Interviewer: What is the target, and where does the binder sit?

Designer: It is a DUF3846 domain-containing protein from Staphylococcaceae. The binder, an antibody Fv, is modelled against strands and neighbouring helices and loops that mix aromatic and acidic side chains. All structures and binding effects here are computed estimates, untested by experiment.

Interviewer: The target sequence is: MSKFLVYEYLSKSLKEIEFNHELDFLSVAYRSIQCEWIEYATLTPTIDIIVDGEGALKENNYINTIYDKQLDRVQFLFGNLMFVGFENGKTVGLSEKQINYIKDNVIVDTIPIEVYKALK

The starting antibody, numbered sequentially along each chain, is: VH: QVQLVQSGAEVKKPGASVKVSCKAFGYTTTHFYIHWVRQAPGQGLEWVGWILPYDGDTKYAQKFQGRVTMTRDTSISTAYMELSRLRSDDTAVYYCARQNRRDDYSGQFVWGQGTMVTVSS VL: DIQMTQSPSSVSASVGDRVTIACRASQDISSALNWYQQRPGKAPQLLIYAASYRKSGVPSRFSGSGSGTDFTLTINSLQPEDFATYYCQQEYSDPLTFGGGTKLEIK

Predicted structure:
Amino acid sequence: MSKFLVYEYLSKSLKEIEFNHELDFLSVAYRSIQCEWIEYATLTPTIDIIVDGEGALKENNYINTIYDKQLDRVQFLFGNLMFVGFENGKTVGLSEKQINYIKDNVIVDTIPIEVYKALK
Amino acid sequence: QVQLVQSGAEVKKPGASVKVSCKAFGYTTTHFYIHWVRQAPGQGLEWVGWILPYDGDTKYAQKFQGRVTMTRDTSISTAYMELSRLRSDDTAVYYCARQNRRDDYSGQFVWGQGTMVTVSS
Amino acid sequence: DIQMTQSPSSVSASVGDRVTIACRASQDISSALNWYQQRPGKAPQLLIYAASYRKSGVPSRFSGSGSGTDFTLTINSLQPEDFATYYCQQEYSDPLTFGGGTKLEIK
């Protein structure tokens, strides 16, 4: 069983999901993110964020801010997010150390798009 | 929404070298592979190799080993393929293609528009 | 190297026909099989990935099936825009290899 973290932007909630290797990963990702094409953004050398690959092309009322306090790095991503591990070219489950890293060092919030545009 | 834009067409003489660029637009990550694939006029598709921008690791098809060099500049999200000692049978359209992952989660390739390289005397 | 054998090499068909293209791998590649459409002078366009997943925007008349060594692309009710060359491609292992192509021509 592998663990991933899903951020649901409407509820502003981060929750763990378990992935059984007998399940189709793409089906799980599409359902969790609510999309038909995924893309990856880098959080750390060993953690990626899976996003809606077409999210920026859609009408969006909200945008997420992802701030890594350890790296002092901010990203702006649309829609639900799935945090996954990255190892040797492969998507892998998050270790407990990686889950704790995200919970301790990464601030994920969702703001109205108008607020984001005003900040530039 | 990832898009790959390649450099323009090249005309070269036998024995020269060519360097083709491939710039990625969209989400910036170094964790996906950039493949190079070529297609001679009227022919099928032939894999040249890949580069992983994360660490610059590469792998080349046996046929091109010793003549091809793949590099990247992560600051501008750009990969390069250089092919040396060109021959007339290297005339082809060269494509870059991004592979999001390699194993059981594979399948989402995004292709550049292609770069025509013509080698003639 | 994994050899990809694609058949037929060409097919003539009419608008509205059902066309089936086969692709066989020389070894088990699980579901690591992509299908592309290529029009003259254009880059290959992904239709199907992971054997059976349609890329967003690809019409439902395109479907892929298979696992292991035997794979099929089916086009139900051909449309004028479907006349092109089709390639299968494995991504199970390096080198990535492609089928020889199937040219779909209007009858």

Suppose the first round introduces heavy Y33→H, heavy Y54→L and light Y53→Q. What happens to binding?

Designer: It is predicted to weaken. Light Y53 hydrogen-bonds to target D24 and S27 and lies against L26 and Y30, while the heavy tyrosines only graze the target. Losing the light-chain ring may be the cost, but the variant cannot be placed reliably and the mutations are not separated. The starting design stays.

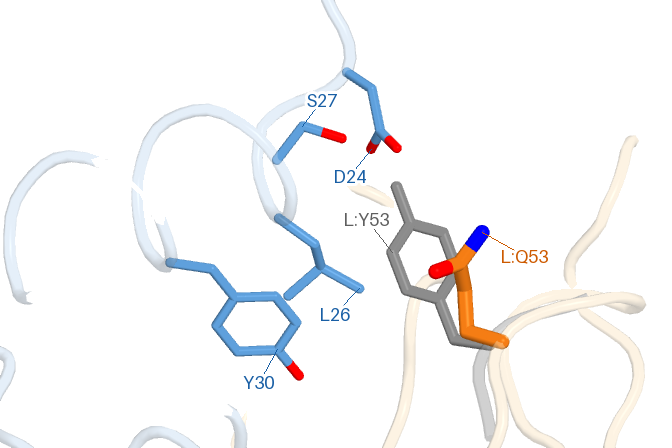
Light Y53→Q is overlaid on the earlier pose, with the old side chain gray, the new one orange, and target D24, L26, S27 and Y30 blue. The close-ups each come from a single predicted structure, whose polar contacts are dashed; some don't hold up in repeat predictions, and the text doesn't count them.

Interviewer: Is binding preserved, improved or reduced following heavy H31→R, N100→Y and D103→Y?

Designer: Reduced, by prediction, so none is kept. Heavy H31 hydrogen-bonds to target D48 beside P45 and F86, heavy N100 touches target Y40, and heavy D103 touches target K90. With no dependable model of the new contacts, the cause stays open.

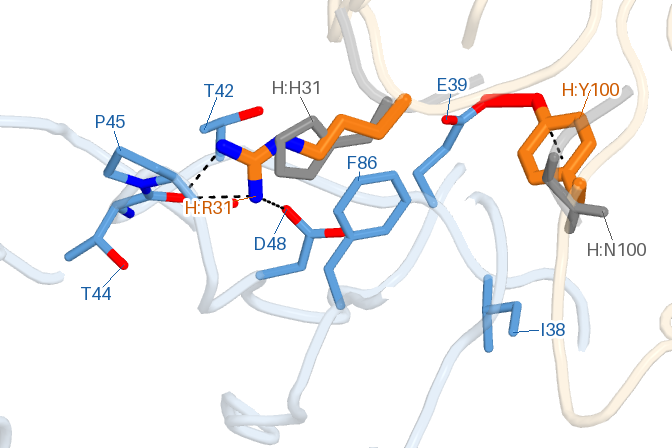
Heavy H31→R and N100→Y are shown with target residues including E39, P45, D48 and F86.

Interviewer: Is the antibody a worse binder after heavy T28→D?

Designer: No, it is predicted to bind far better. Threonine has no steady contact, whereas aspartate forms a salt bridge with target R73 and a backbone-to-backbone hydrogen bond with T42. Heavy Y27 and T29 also settle against target A41, suggesting that the charge pair anchors the first heavy-chain loop. This becomes the best design so far.

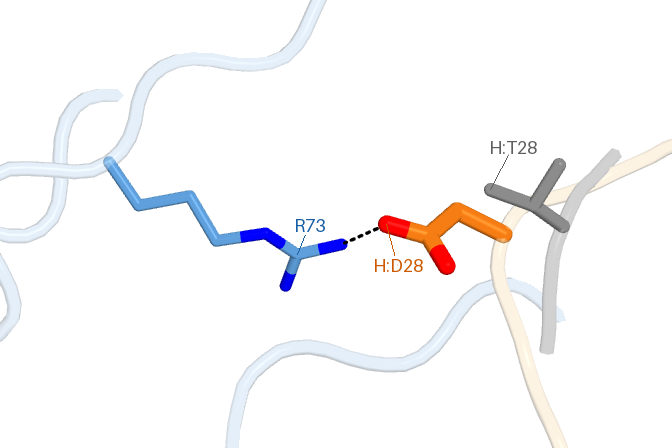
Heavy T28→D is shown with target R73.

Interviewer: How would you characterise the impact of heavy D28→N on the bound state?

Designer: It is destabilised in the prediction. Asparagine is similar in size but neutral: it retains a hydrogen bond to target T42 and loses the salt bridge to R73. That points to the charge mattering, and aspartate stays.

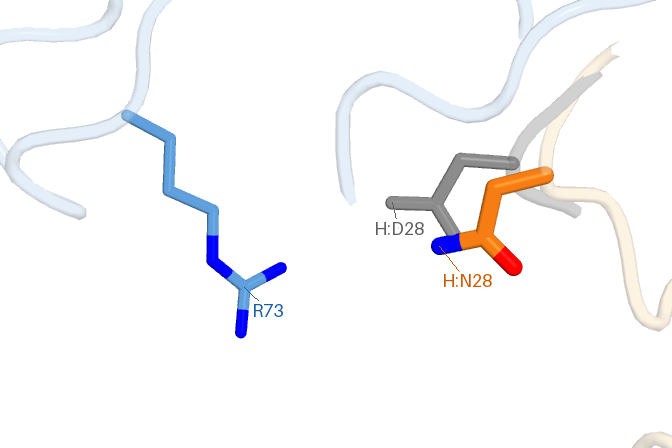
Heavy D28→N is shown with target R73.

Interviewer: Does a variant with heavy N100→Y, heavy R102→A and light E91→D still hold on as well?

Designer: Yes, and far better by prediction, so all three carry forward. Heavy Y100 keeps asparagine's contacts with target E39 and Y40, adding packing against E39 and a hydrogen bond to the Y40 backbone. Heavy residue 102 only skims the target before and after, and light residue 91 has no steady contact. Heavy R101 trades its salt bridge with target D48 for backbone hydrogen bonding to T91. The tyrosine plausibly contributes, but it also appears in an earlier losing combination, and this round does not isolate it.

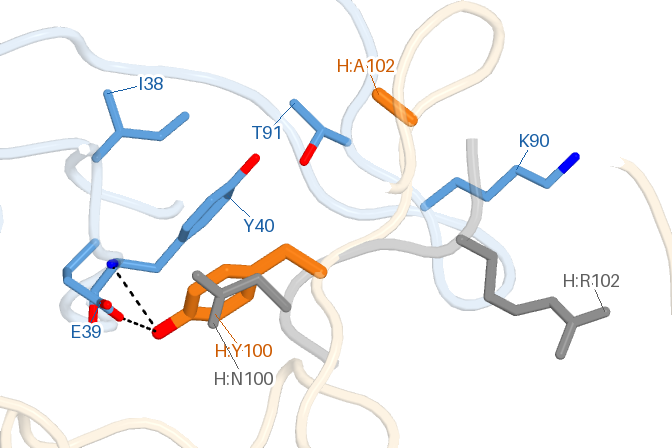
Heavy N100→Y and R102→A are shown with target I38, E39, Y40, K90 and T91.

Interviewer: Suppose heavy T29→Q is introduced. What happens?

Designer: Predicted binding weakens sharply. Threonine rests against target Y40 and A41 and hydrogen-bonds to T42. The longer glutamine merely brushes target E39 and Y40, and heavy D28 loses its backbone pairing with target T42. The loop apparently sits less well, so threonine stays.

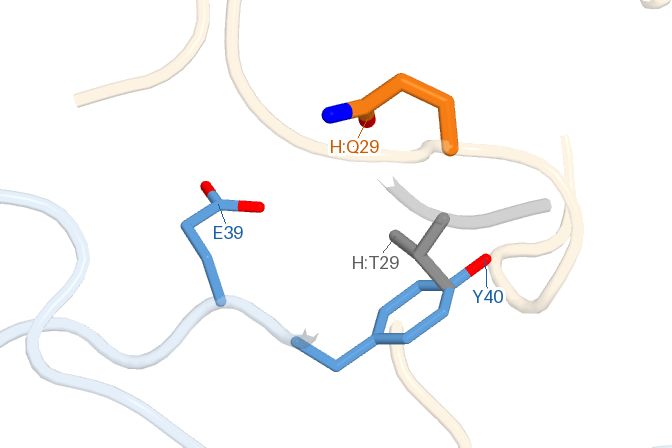
Heavy T29→Q is shown with target E39 and Y40, the old binder overlaid on the new pose.

Interviewer: Do heavy D28→W, H31→Y and A102→T impair binding?

Designer: Yes, severely, according to the prediction, and they are dropped. No trustworthy arrangement emerges. Tryptophan cannot replace the salt bridge to target R73, and tyrosine may crowd histidine's place by target P45, D48 and F86, but these are inferences about a combined change.

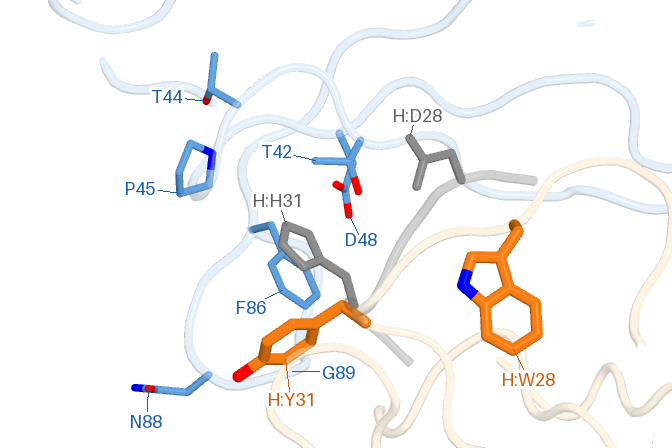
Heavy H31→Y and D28→W are shown with target residues including T42, P45, D48 and F86.

Interviewer: Is binding preserved, improved or reduced following light K55→W?

Designer: Greatly reduced in the prediction, so lysine stays. Its flexible chain lies against target W37. A bulky, rigid ring may not fit there, or the positive charge may matter; the variant's placement is too uncertain to tell.

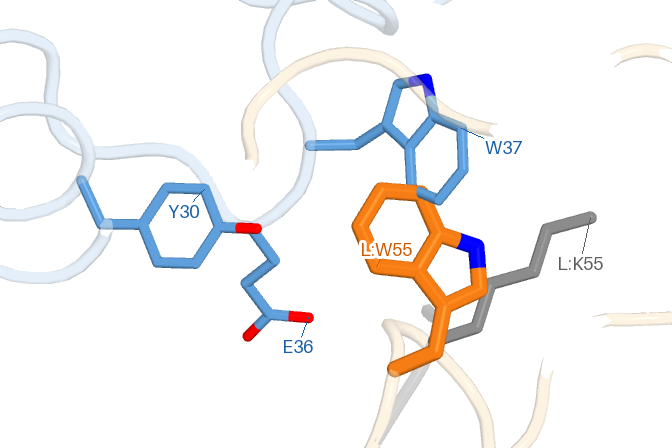
Light K55→W is overlaid on the earlier pose with target Y30, E36 and W37.

Interviewer: After heavy T29→S, is this a worse binder than the best design so far?

Designer: Yes, it is computed to bind far worse. Serine keeps the hydroxyl but lacks threonine's methyl, and it only grazes target Y40 and T42. Heavy Y100 also loses its hydrogen bonds to target E39 and Y40. With both glutamine and serine faring badly, threonine's compact, branched shape seems important, and it stays.

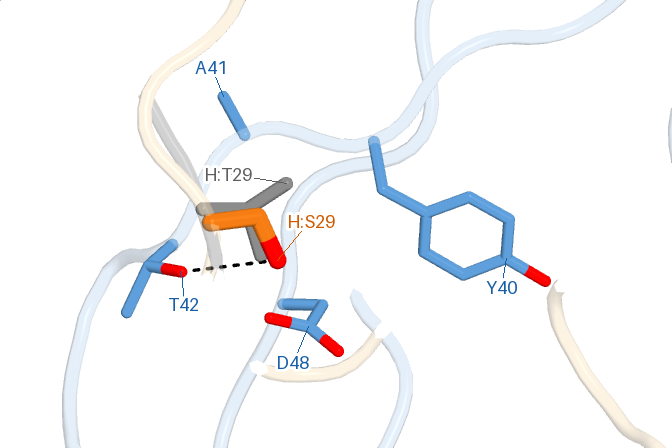
Heavy T29→S is shown with target Y40, A41, T42 and D48.

Interviewer: How do heavy Y100→W, heavy Q108→V and light Y53→H affect the bound state?

Designer: It is predicted to be strongly destabilised, so none is kept. All three original residues combine packing with hydrogen bonds: heavy Y100 at target E39 and Y40, heavy Q108 around target Y30, W37 and I38, and light Y53 around target D24. The replacements yield no reliable geometry, so the loss cannot be apportioned.

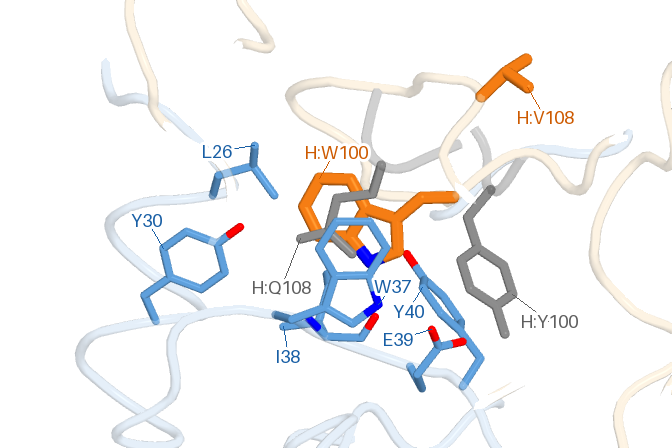
Heavy Y100→W and Q108→V are overlaid on the earlier pose with target residues including Y30, W37, E39 and Y40.

Interviewer: With heavy H31→N, heavy R98→H and light A50→V, does the antibody hold on as well as before?

Designer: No, its predicted hold is far weaker, and the set is dropped. Heavy R98 forms a salt bridge with target E39 that a shorter, mostly neutral histidine is unlikely to maintain. Heavy H31 also gives up its ring beside target F86, while light A50 has only a glancing contact with target L26 to lose. The new contacts remain uncertain.

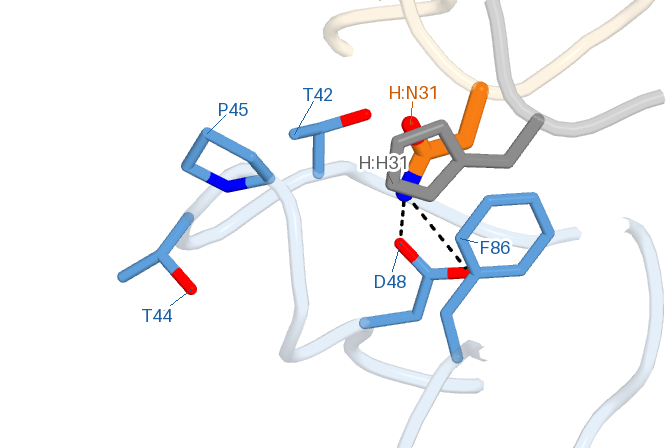
Heavy H31→N is shown with target T42, T44, P45, D48 and F86.

Interviewer: Does heavy Y100→R impair binding?

Designer: Yes, modelled binding is badly impaired. Arginine still touches target Y40 and gains F86, a salt bridge to D48 and a hydrogen bond to T91. But it abandons target E39 and the Y40 backbone, and heavy D103 loses its salt bridge to target K90. A new charge pair apparently cannot repay those losses, so tyrosine stays.

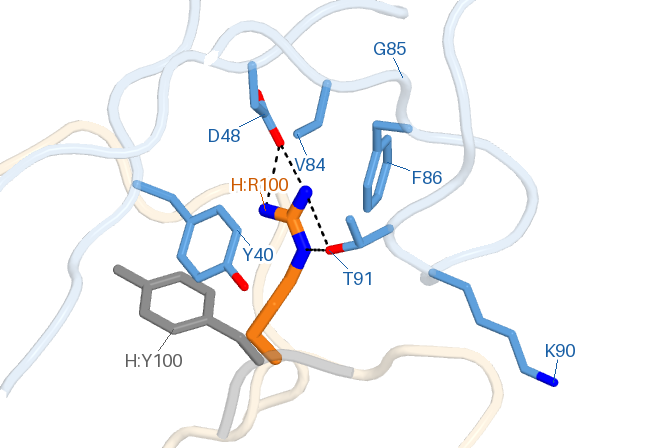
Heavy Y100→R is shown with target residues including Y40, D48, F86 and T91.

Interviewer: Suppose heavy Y27→W is introduced. What follows?

Designer: Binding is expected to weaken greatly. Tyrosine nestles among target E39, A41, V51 and L77 and hydrogen-bonds to the D52 backbone. Tryptophan makes no lasting contact, perhaps because it is too broad for that space. Tyrosine is retained.

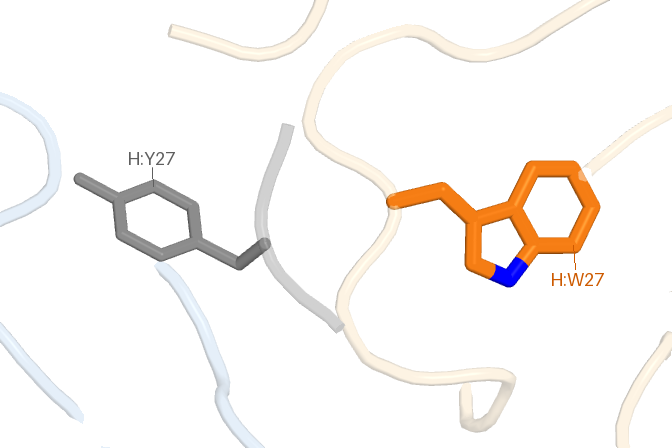
Heavy Y27→W is shown with the old binder overlaid on the new pose and no target residue close enough to draw.

Interviewer: Is binding preserved, improved or reduced following heavy A102→S, D104→N and S106→P?

Designer: Reduced, by prediction, so none carries forward. Serine meets target T91 more fully than alanine does, asparagine adds target F25 to aspartate's contact with F19, and heavy residue 106 has no steady contact either way. These contacts do not explain the decline.

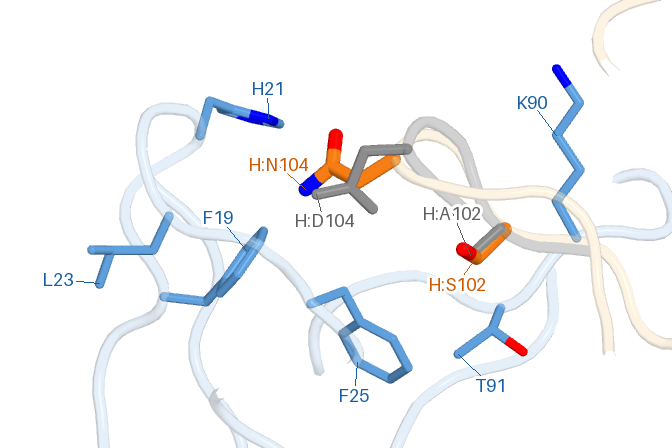
Heavy D104→N and A102→S are shown with target residues including F19, F25, K90 and T91.

Interviewer: Is it a worse binder after heavy P53→V, heavy D103→F, light R54→L and light K55→R?

Designer: No, it is predicted to bind better, and all four are kept. Heavy residue 103 exchanges its salt bridge with target K90 for a place among S2, F4, F19, H21, F25, T91 and V92, an aromatic-rich patch that should suit phenylalanine. Light R55 lies against target W37 as lysine does, and the other two positions have no steady contact. Phenylalanine is the likeliest contributor, though it is not isolated.

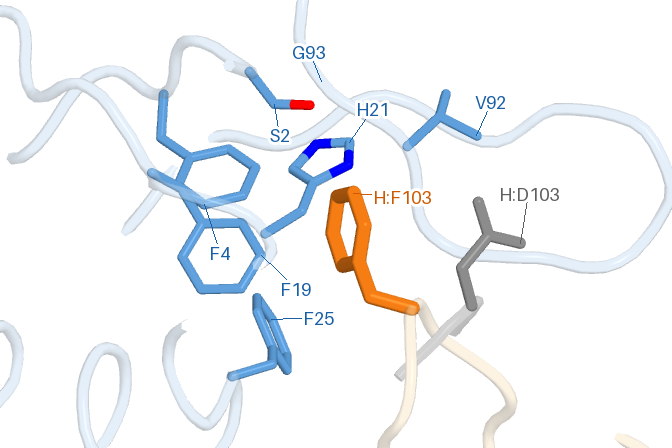
Heavy D103→F is shown with target residues including F4, F19, H21, F25 and V92.

Interviewer: How would you characterise the impact of heavy F109→L?

Designer: The modelled bound state is destabilised, so phenylalanine stays. It only brushes target W37, and leucine loses even that. Some hydrogen bonds form elsewhere, but heavy Q108 loses its bond to target I38, and light Y49 its bonds to target Y30 and E36. The ring may support those binder residues.

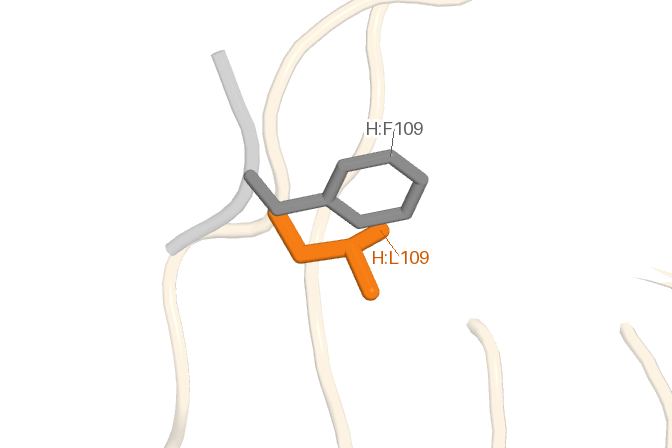
Heavy F109→L is shown with no target residue close enough to draw.

Interviewer: Which design ranks best overall?

Designer: The one carrying heavy T28→D, P53→V, N100→Y, R102→A and D103→F, with light R54→L, K55→R and E91→D. It is predicted to bind far better than the start, with a confidently modelled interface. Its sequence is: VH: QVQLVQSGAEVKKPGASVKVSCKAFGYDTTHFYIHWVRQAPGQGLEWVGWILVYDGDTKYAQKFQGRVTMTRDTSISTAYMELSRLRSDDTAVYYCARQYRAFDYSGQFVWGQGTMVTVSS VL: DIQMTQSPSSVSASVGDRVTIACRASQDISSALNWYQQRPGKAPQLLIYAASYLRSGVPSRFSGSGSGTDFTLTINSLQPEDFATYYCQQDYSDPLTFGGGTKLEIK

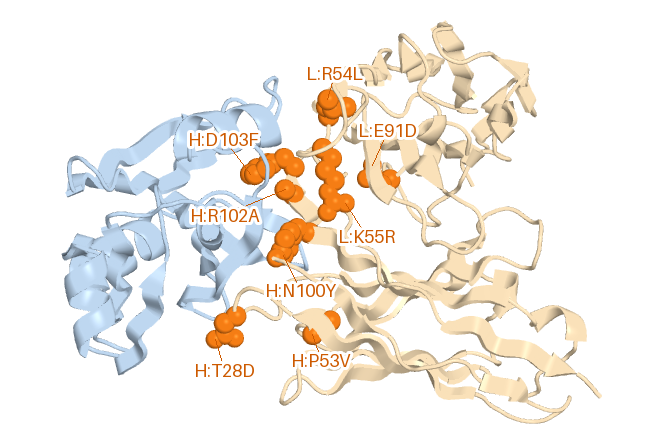
The whole final complex shows the target pale blue, the binder pale orange and the side chains that differ from the start as orange spheres.

Interviewer: So what does this target want from a binder?

Designer: The predictions favor a close fit along the target strand from E39 to T42: tyrosine at heavy 27, a negative charge at heavy 28 facing target R73, threonine at heavy 29 and tyrosine at heavy 100. On less direct evidence, they favor heavy H31 by target D48, heavy R98 by target E39, and phenylalanine at heavy 103 in the aromatic patch. Around target Y30 and W37, they favor light Y49 and Y53, heavy Q108 and F109, and lysine or arginine at light 55.

They disfavor tryptophan at heavy 27 or light 55, neutralising heavy 28, lengthening or trimming heavy 29, and arginine at heavy 100, even though it brings a new salt bridge.